# Reading substitutions at a minibinder's interface with acylphosphatase

The binder covers a surface of an Alphaproteobacteria acylphosphatase made up of a glycine-rich loop, the helix that follows it, and neighbouring loops, including the C-terminal stretch. The binder itself is a 94-residue miniprotein. All structures and outcomes below are computed predictions, untested by experiment.

Target sequence: MSKLSRRYFVTGRVQGVGYRYWATTRAKALNLVGWVRNRRDGRVEILAYGEKSDLDSLGQDLHAGPEAAQVDAVEEGPVTPEEAELAAGATKFSQTPTL

Starting binder: HPLTPEERAREAADAVGRKAQELEEERGEVVDVNPVVRPLSPDAAVLIADVYIGDADDGIPKIRFRKVGDSVEVLKEDPEYLDVAEELLEVLEQ

Structure prediction before any mutation:
């Protein structure tokens, strides 16, 4: 029983460069569900649900990004119980609009 | 100091990415540009810009542009997003 929800924040030149699409592709390849979105503070935010090992792999992969991206940091953030329940109920990994 | 072809292509990529962010704000749905810049020769570079709109579940861009110098070609354009394509093309043609 190793499935959990995890939040990542990605800092750098990561908006308007295809990062959300790239992150979606990686998450799907890792059998993760959840979402990715831009934040108005310039970061990219991911909330993902799946196996711990796959979530760890996603965290490592997020340092790369598409060619136009420049990733300065990938940081894990808190997940509320409500967010964890929503992520666990997701049926796909998707991009969502900037918040 | 004049920009190299690659630098000019990167500036175009940045401009169209900024416009896409404006369009996303206006529309309330994802509009994201994945640009790739490659040299063609010492005097030319190509920008390929893939545009993803909405949740992009299929991983397929809705619009694709190819820019070499002042020349811009629309390689793919989804009929549902002609307005987005026109706005982005205007930026690339500057």
């Amino acid at each position: 029983m190793s499935k959990l929800s995890r939040r990542y924040f990605v800092t750098g030149r990561v908006q308007g460069v295809g990062y959300r699409y790239w992150a979606t592709t990686r998450a799907k390849a890792l059998n993760l569900v959840g979402w990715v979105r831009n934040r108005r503070d310039g970061r990219v935010e991911i909330l993902a649900y799946g196996e711990k090992s796959d979530l760890d792999s996603l965290g490592q992969d997020l340092h790369a990004g598409p060619e136009a991206a420049q990733v300065d940091a990938v940081e894990e953030g808190p997940v509320t119980p409500e967010e964890a329940e929503l992520a666990a109920g997701a049926t796909k990994f998707s991009q969502t609009p900037t918040l | 100091h004049p920009l190299t072809p690659e630098e000019r292509a990167r500036e175009a990529a940045d401009a169209v990415g900024r416009k896409a962010q404006e369009l996303e704000e206006e529309r309330g749905e994802v509009v994201d540009v994945n640009p790739v810049v490659r040299p063609l020769s010492p005097d030319a570079a190509v920008l390929i810009a893939d545009v993803y709109i909405g949740d992009a579940d299929d991983g397929i861009p809705k619009i694709r542009f190819r820019k070499v110098g002042d020349s811009v070609e629309v390689l793919k354009e989804d009929p549902e997003y002609l307005d987005v394509a026109e706005e982005l093309l205007e930026v690339l043609e500057q």

Each trial alters the best design so far and is compared with it.

## 1. Asp14Glu

Asp14, in the binder's first helix, forms a salt bridge with target Arg13. The Asp14Glu variant is predicted to bind about as well, so the starting design stays. Glutamate keeps the bridge, and its extra reach apparently adds little.

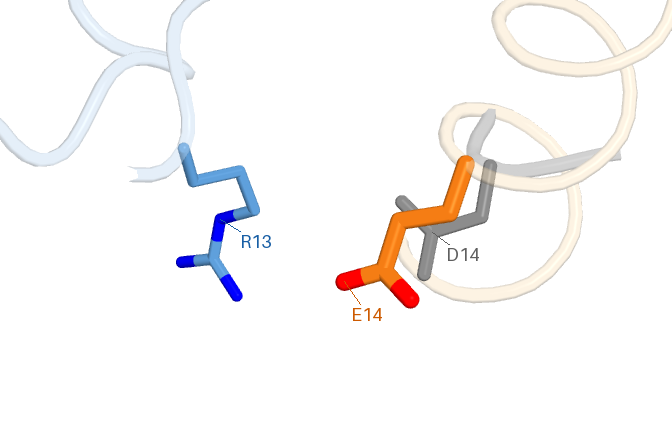
Asp14Glu beside target Arg13, with the old side chain gray, the new one orange and the target's residues blue. Dashes in these pictures mark polar contacts in a single prediction; the text counts only contacts that most of the models share.

## 2. Asp57Tyr

Binder loop residue Asp57 packs and pairs its charge with target Lys92, while its backbone hydrogen-bonds to target Lys28. The computed verdict on Asp57Tyr is an equivalent binder, which is not kept. Tyrosine lies against target Lys28, Lys92 and Phe93, perhaps just offsetting the lost salt bridge.

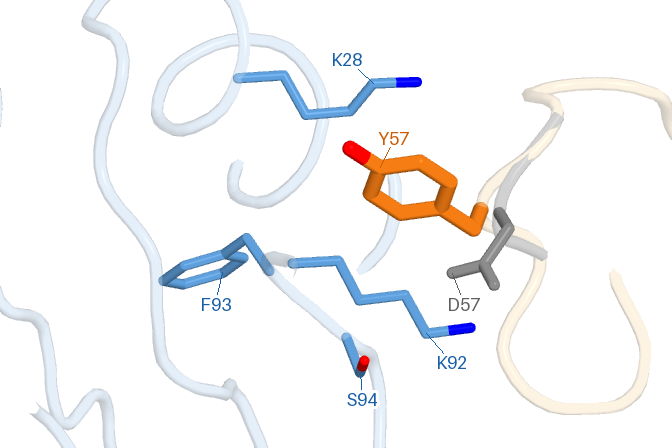
Asp57Tyr with target Lys28, Lys92, Phe93 and Ser94.

## 3. Ala56Phe

Ala56, in the same binder loop, only grazes target Lys28 and Gln95. Ala56Phe probably makes no real difference to predicted affinity, and alanine stays. The ring reaches target Tyr21 and Gln95, but binder Val30 loses contact with target Arg20, possibly an even trade.

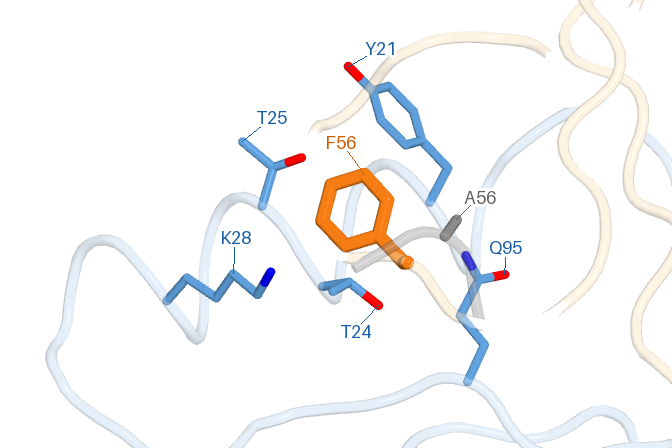
Ala56Phe with target Tyr21, Lys28 and Gln95.

## 4. Asp14Trp

Asp14Trp replaces the binder's acidic partner for target Arg13 with a large aromatic ring. The substitution is modelled as inconsequential and is set aside. Tryptophan rests against the arginine, suggesting that packing can stand in for this salt bridge.

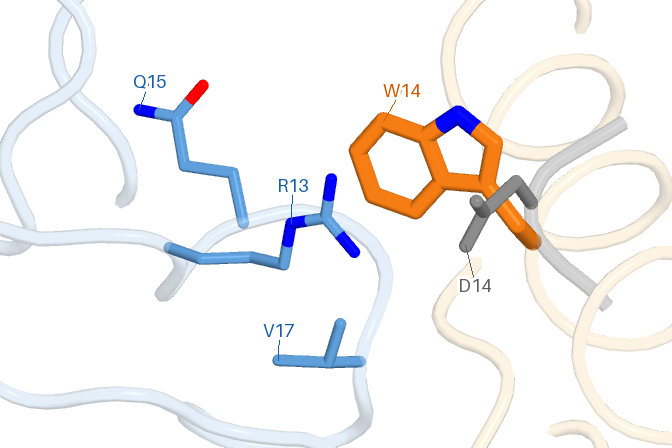
Asp14Trp with target Arg13, Gln15 and Val17.

## 5. Gln21Leu

Gln21, in the binder's first helix, hydrogen-bonds to target Gln15 and touches Gly16. Following Gln21Leu, predicted binding is enhanced, and this becomes the best design so far. Leucine gives up the hydrogen bond and packs against both target residues. A nonpolar side chain probably suits this spot because it costs less to remove from water.

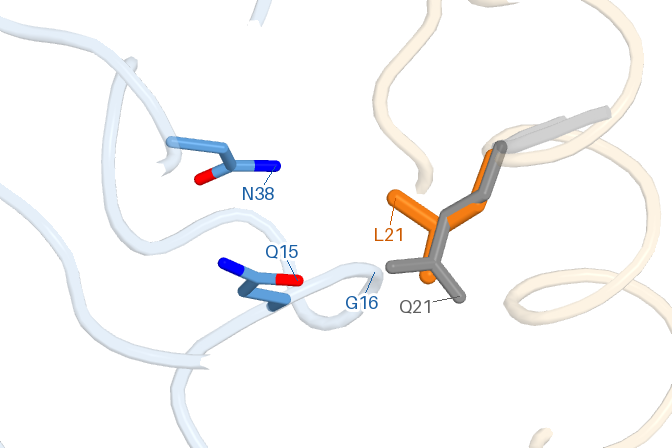
Gln21Leu with target Gln15, Gly16 and Asn38.

## 6. Leu21Glu

Leu21Glu puts a charge where the binder meets target Gln15 and Gly16. It is expected to yield a far looser binder, so leucine stays. Glutamate hydrogen-bonds to the backbone of target Gly16 but no longer packs against Gln15. That bond probably cannot repay the cost of partly burying a charge.

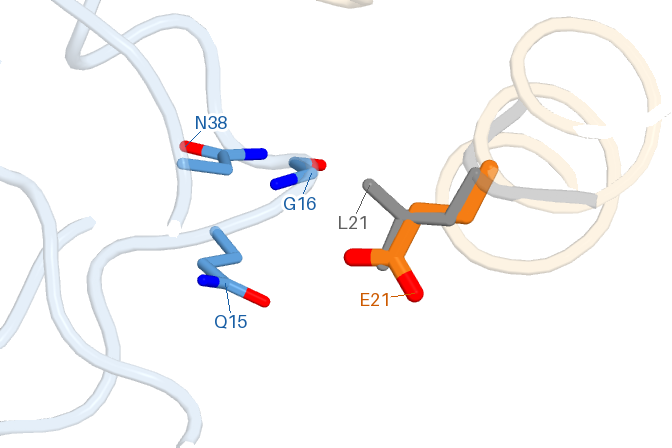
Leu21Glu with target Gln15, Gly16 and Asn38.

## 7. Gly17Leu and Glu24Trp

Both substitutions enlarge residues in the binder's first helix. Gly17 skims target Gly16, while Glu24 forms a salt bridge with target Arg20 and hydrogen-bonds to the backbone and side chain of Thr98. The variant is predicted to bind far worse and is dropped. It cannot be placed reliably on the target. Lost glutamate bonds or added bulk could be responsible.

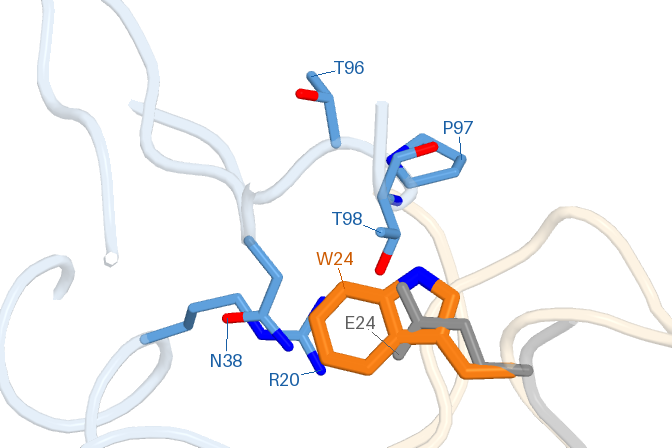
Glu24Trp, laid onto the earlier design's pose, with target Arg20, Pro97 and Thr98.

## 8. Glu24Tyr and Val37Tyr

Tyrosines replace binder Glu24, the partner of target Arg20 and Thr98, and Val37, a residue of the binder's first strand that lightly touches target Glu67. The computed verdict is a severely impaired binder, and neither substitution is kept. The binding geometry is uncertain, and the two effects cannot be separated.

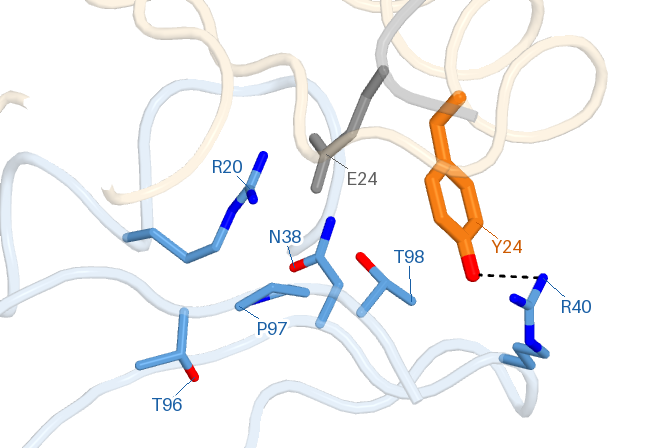
Glu24Tyr with target Arg20, Arg40 and Thr98.

## 9. Glu24Gln

Glu24Gln preserves the size of the binder side chain facing target Arg20 and Thr98 but removes its charge. The prediction is a large loss in affinity, so glutamate stays. Again no dependable arrangement emerges. Because this small change comes alone, it suggests that the negative charge helps anchor the binder.

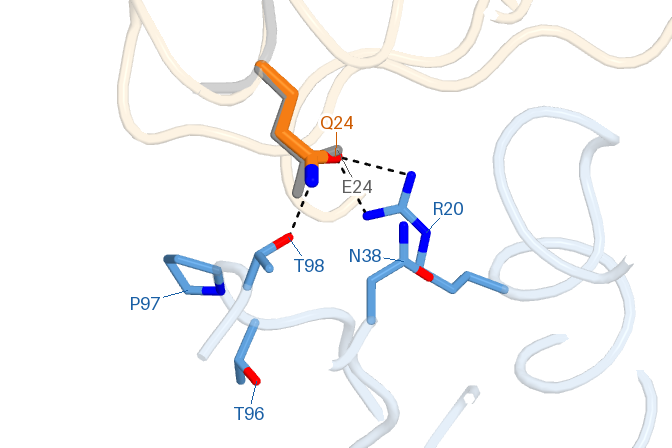
Glu24Gln with target Arg20, Pro97 and Thr98.

## 10. Ala56Asn

Ala56Asn adds a polar group where the binder loop brushes target Lys28 and Gln95. Its modelled effect is negligible, and it is not retained. Asparagine packs against target Gln95, but as with phenylalanine, extra contact here seems to count for little.

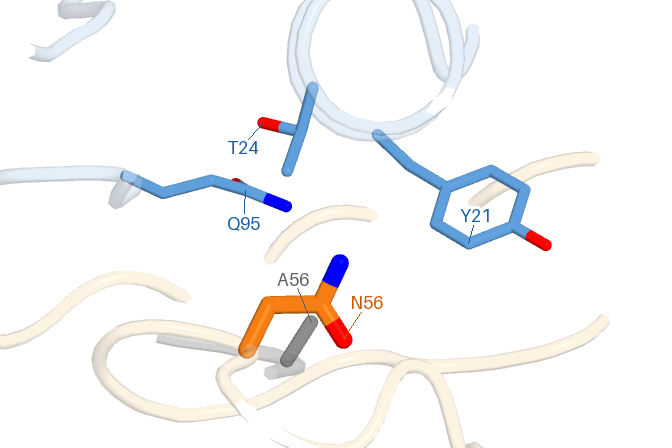
Ala56Asn with target Tyr21, Thr24 and Gln95.

## 11. Leu21Glu and Glu24Gly

This pair moves an acid along the binder helix, from the site facing target Arg20 and Thr98 to the one covering Gln15 and Gly16. Predicted binding is greatly reduced, and the pair is discarded. Binder Glu21 now bridges to target Arg20 and hydrogen-bonds to Gly16 and Asn38, while binder Gly24 makes no lasting contact. The relocated bridge apparently cannot replace the original glutamate and leucine.

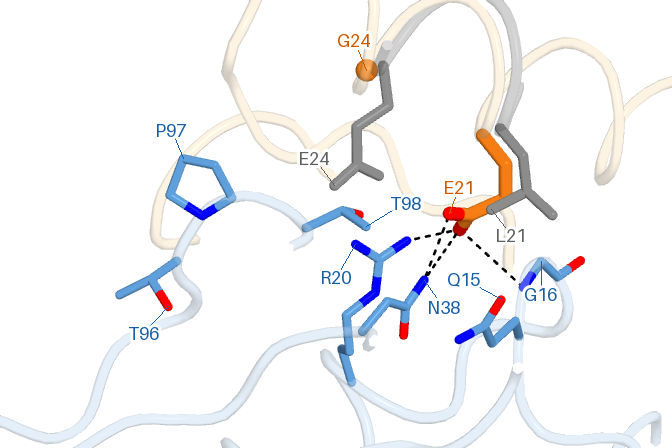
Leu21Glu and Glu24Gly with target Gln15, Gly16, Arg20, Asn38 and Thr98.

## 12. Asp58Glu

Binder loop residue Asp58 has no persistent contact with the target. Asp58Glu is predicted to yield a tighter binder and is carried forward. Glutamate makes no stable contact either, but binder Asp55 gains hydrogen bonds to target Ser94 and the backbone of Gln95. The benefit may be indirect, through the loop's shape.

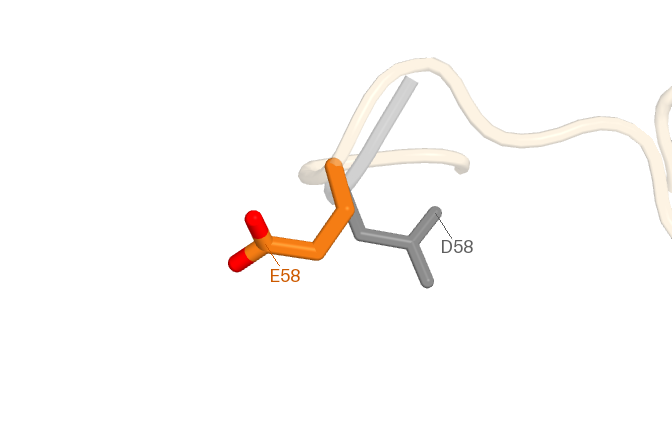
Asp58Glu, with no target residue near enough to draw.

## 13. Gly59Phe

In the best design so far, binder loop residue Gly59 makes only glancing contact with target Tyr21. The Gly59Phe variant is predicted to bind worse, so glycine stays. The ring packs against target Tyr21, Thr24, Thr25 and Lys28, yet binder Asp32, Val37 and Asp55 lose hydrogen bonds to the target. Accommodating the bulk may strain the rest of the interface.

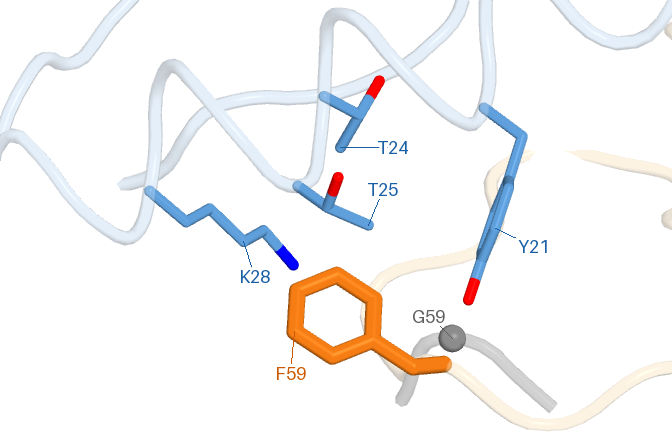
Gly59Phe with target Tyr21, Thr24, Thr25 and Lys28.

## 14. Asp14Glu and Asn34Tyr

Binder Asp14 pairs with target Arg13, while Asn34, in the binder's first strand, scarcely reaches target Val17, Gly18 and Pro66. The computed verdict on Asp14Glu with Asn34Tyr is an improved binder, and both are carried forward. Glutamate keeps the salt bridge, and tyrosine settles against target Gly18, Tyr21 and Pro66. Since Asp14Glu alone made little difference in trial 1, the gain probably comes from the ring covering this largely nonpolar patch.

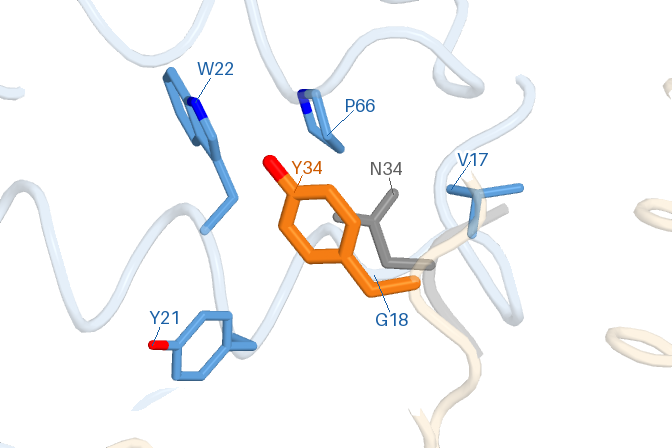
Asn34Tyr with target Gly18, Tyr21, Trp22 and Pro66.

## 15. Glu24Thr and Glu25Gln

These substitutions neutralize two acids in the binder helix: Glu24, paired with target Arg20, and Glu25, paired with target Arg40. A large loss in affinity is expected, and both glutamates stay. The variant has no trustworthy placement on the target. Given trial 9, losing Glu24 could be enough, so the contribution of Glu25 remains unresolved.

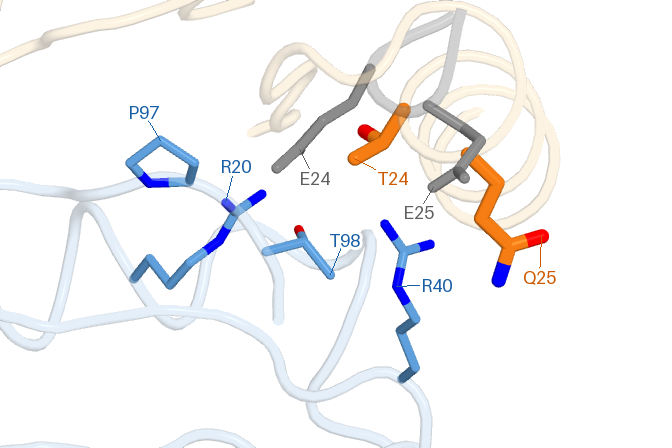
Glu24Thr and Glu25Gln with target Arg20, Arg40, Pro97 and Thr98.

## 16. Val33Tyr

Val33, in the binder's first strand, shares a backbone-to-backbone hydrogen bond with target Gly18. Val33Tyr is modelled as strongly detrimental and is dropped. That bond survives, but binder Asp32 trades target Gly18 for Tyr21 and Gln95, and binder Glu24 loses its bond to the backbone of target Thr98. The larger side chain seems to unsettle the surrounding fit.

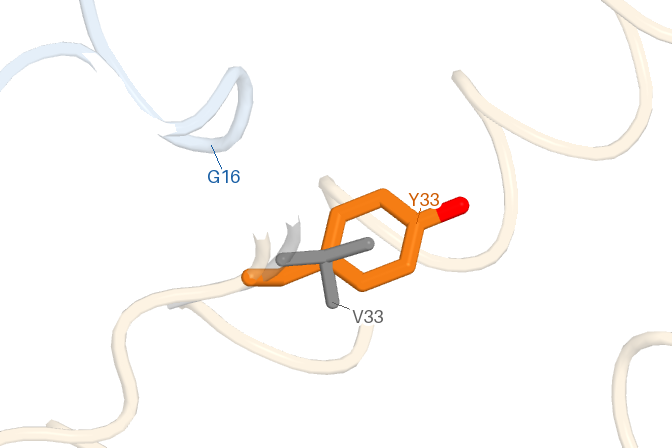
Val33Tyr with target Gly16.

## 17. Gly17Leu and Tyr52Ala

Binder Gly17 just reaches target Gly16, and Tyr52, in the binder's second strand, leans on target Tyr21. Following Gly17Leu and Tyr52Ala, predicted binding is reduced, and neither is kept. Leucine meets target Val17 and alanine still touches Tyr21, but the binder shifts, losing its bridge to target Arg13 and its bond to the Thr98 backbone. Either the added bulk or the missing ring could cause this.

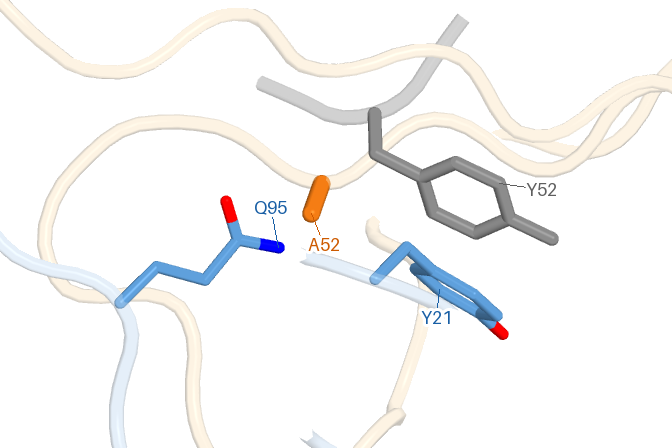
Tyr52Ala with target Tyr21 and Gln95.

## What the predictions favor

The best design overall comes from trial 14. It carries Asp14Glu, Gln21Leu, Asn34Tyr and Asp58Glu, and is predicted to bind far better than the start, with a confidently modelled interface.

Final binder: HPLTPEERAREAAEAVGRKALELEEERGEVVDVYPVVRPLSPDAAVLIADVYIGDADEGIPKIRFRKVGDSVEVLKEDPEYLDVAEELLEVLEQ

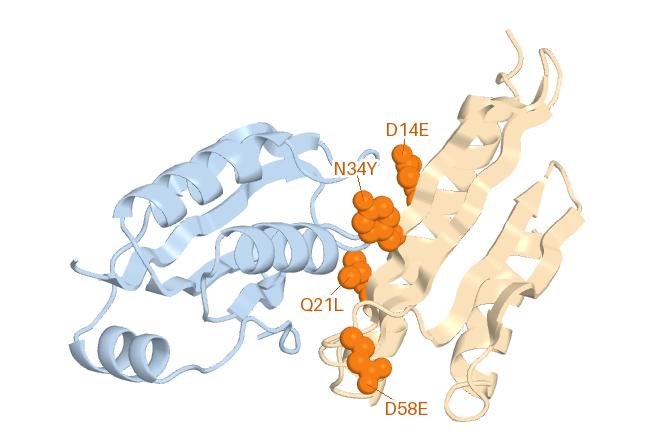
The final complex, with the target pale blue, the binder pale orange and the side chains that differ from the start as orange spheres.

On the binder's helix, the predictions favor glutamate at position 24, facing target Arg20 and Thr98, and nonpolar leucine at 21, over target Gln15 and Gly16. On its first strand, they favor compact valine at 33, whose backbone pairs with target Gly18, and an aromatic ring at 34, against target Gly18, Tyr21 and Pro66. In its loop, they prefer glutamate at 58 and glycine at 59. Binder positions 14 and 56 tolerate varied side chains.

The changes to avoid are removing the binder's charge at 24, introducing an acid at 21, and placing bulky rings at 33 or 59, where new contacts appear to come at the expense of existing hydrogen bonds.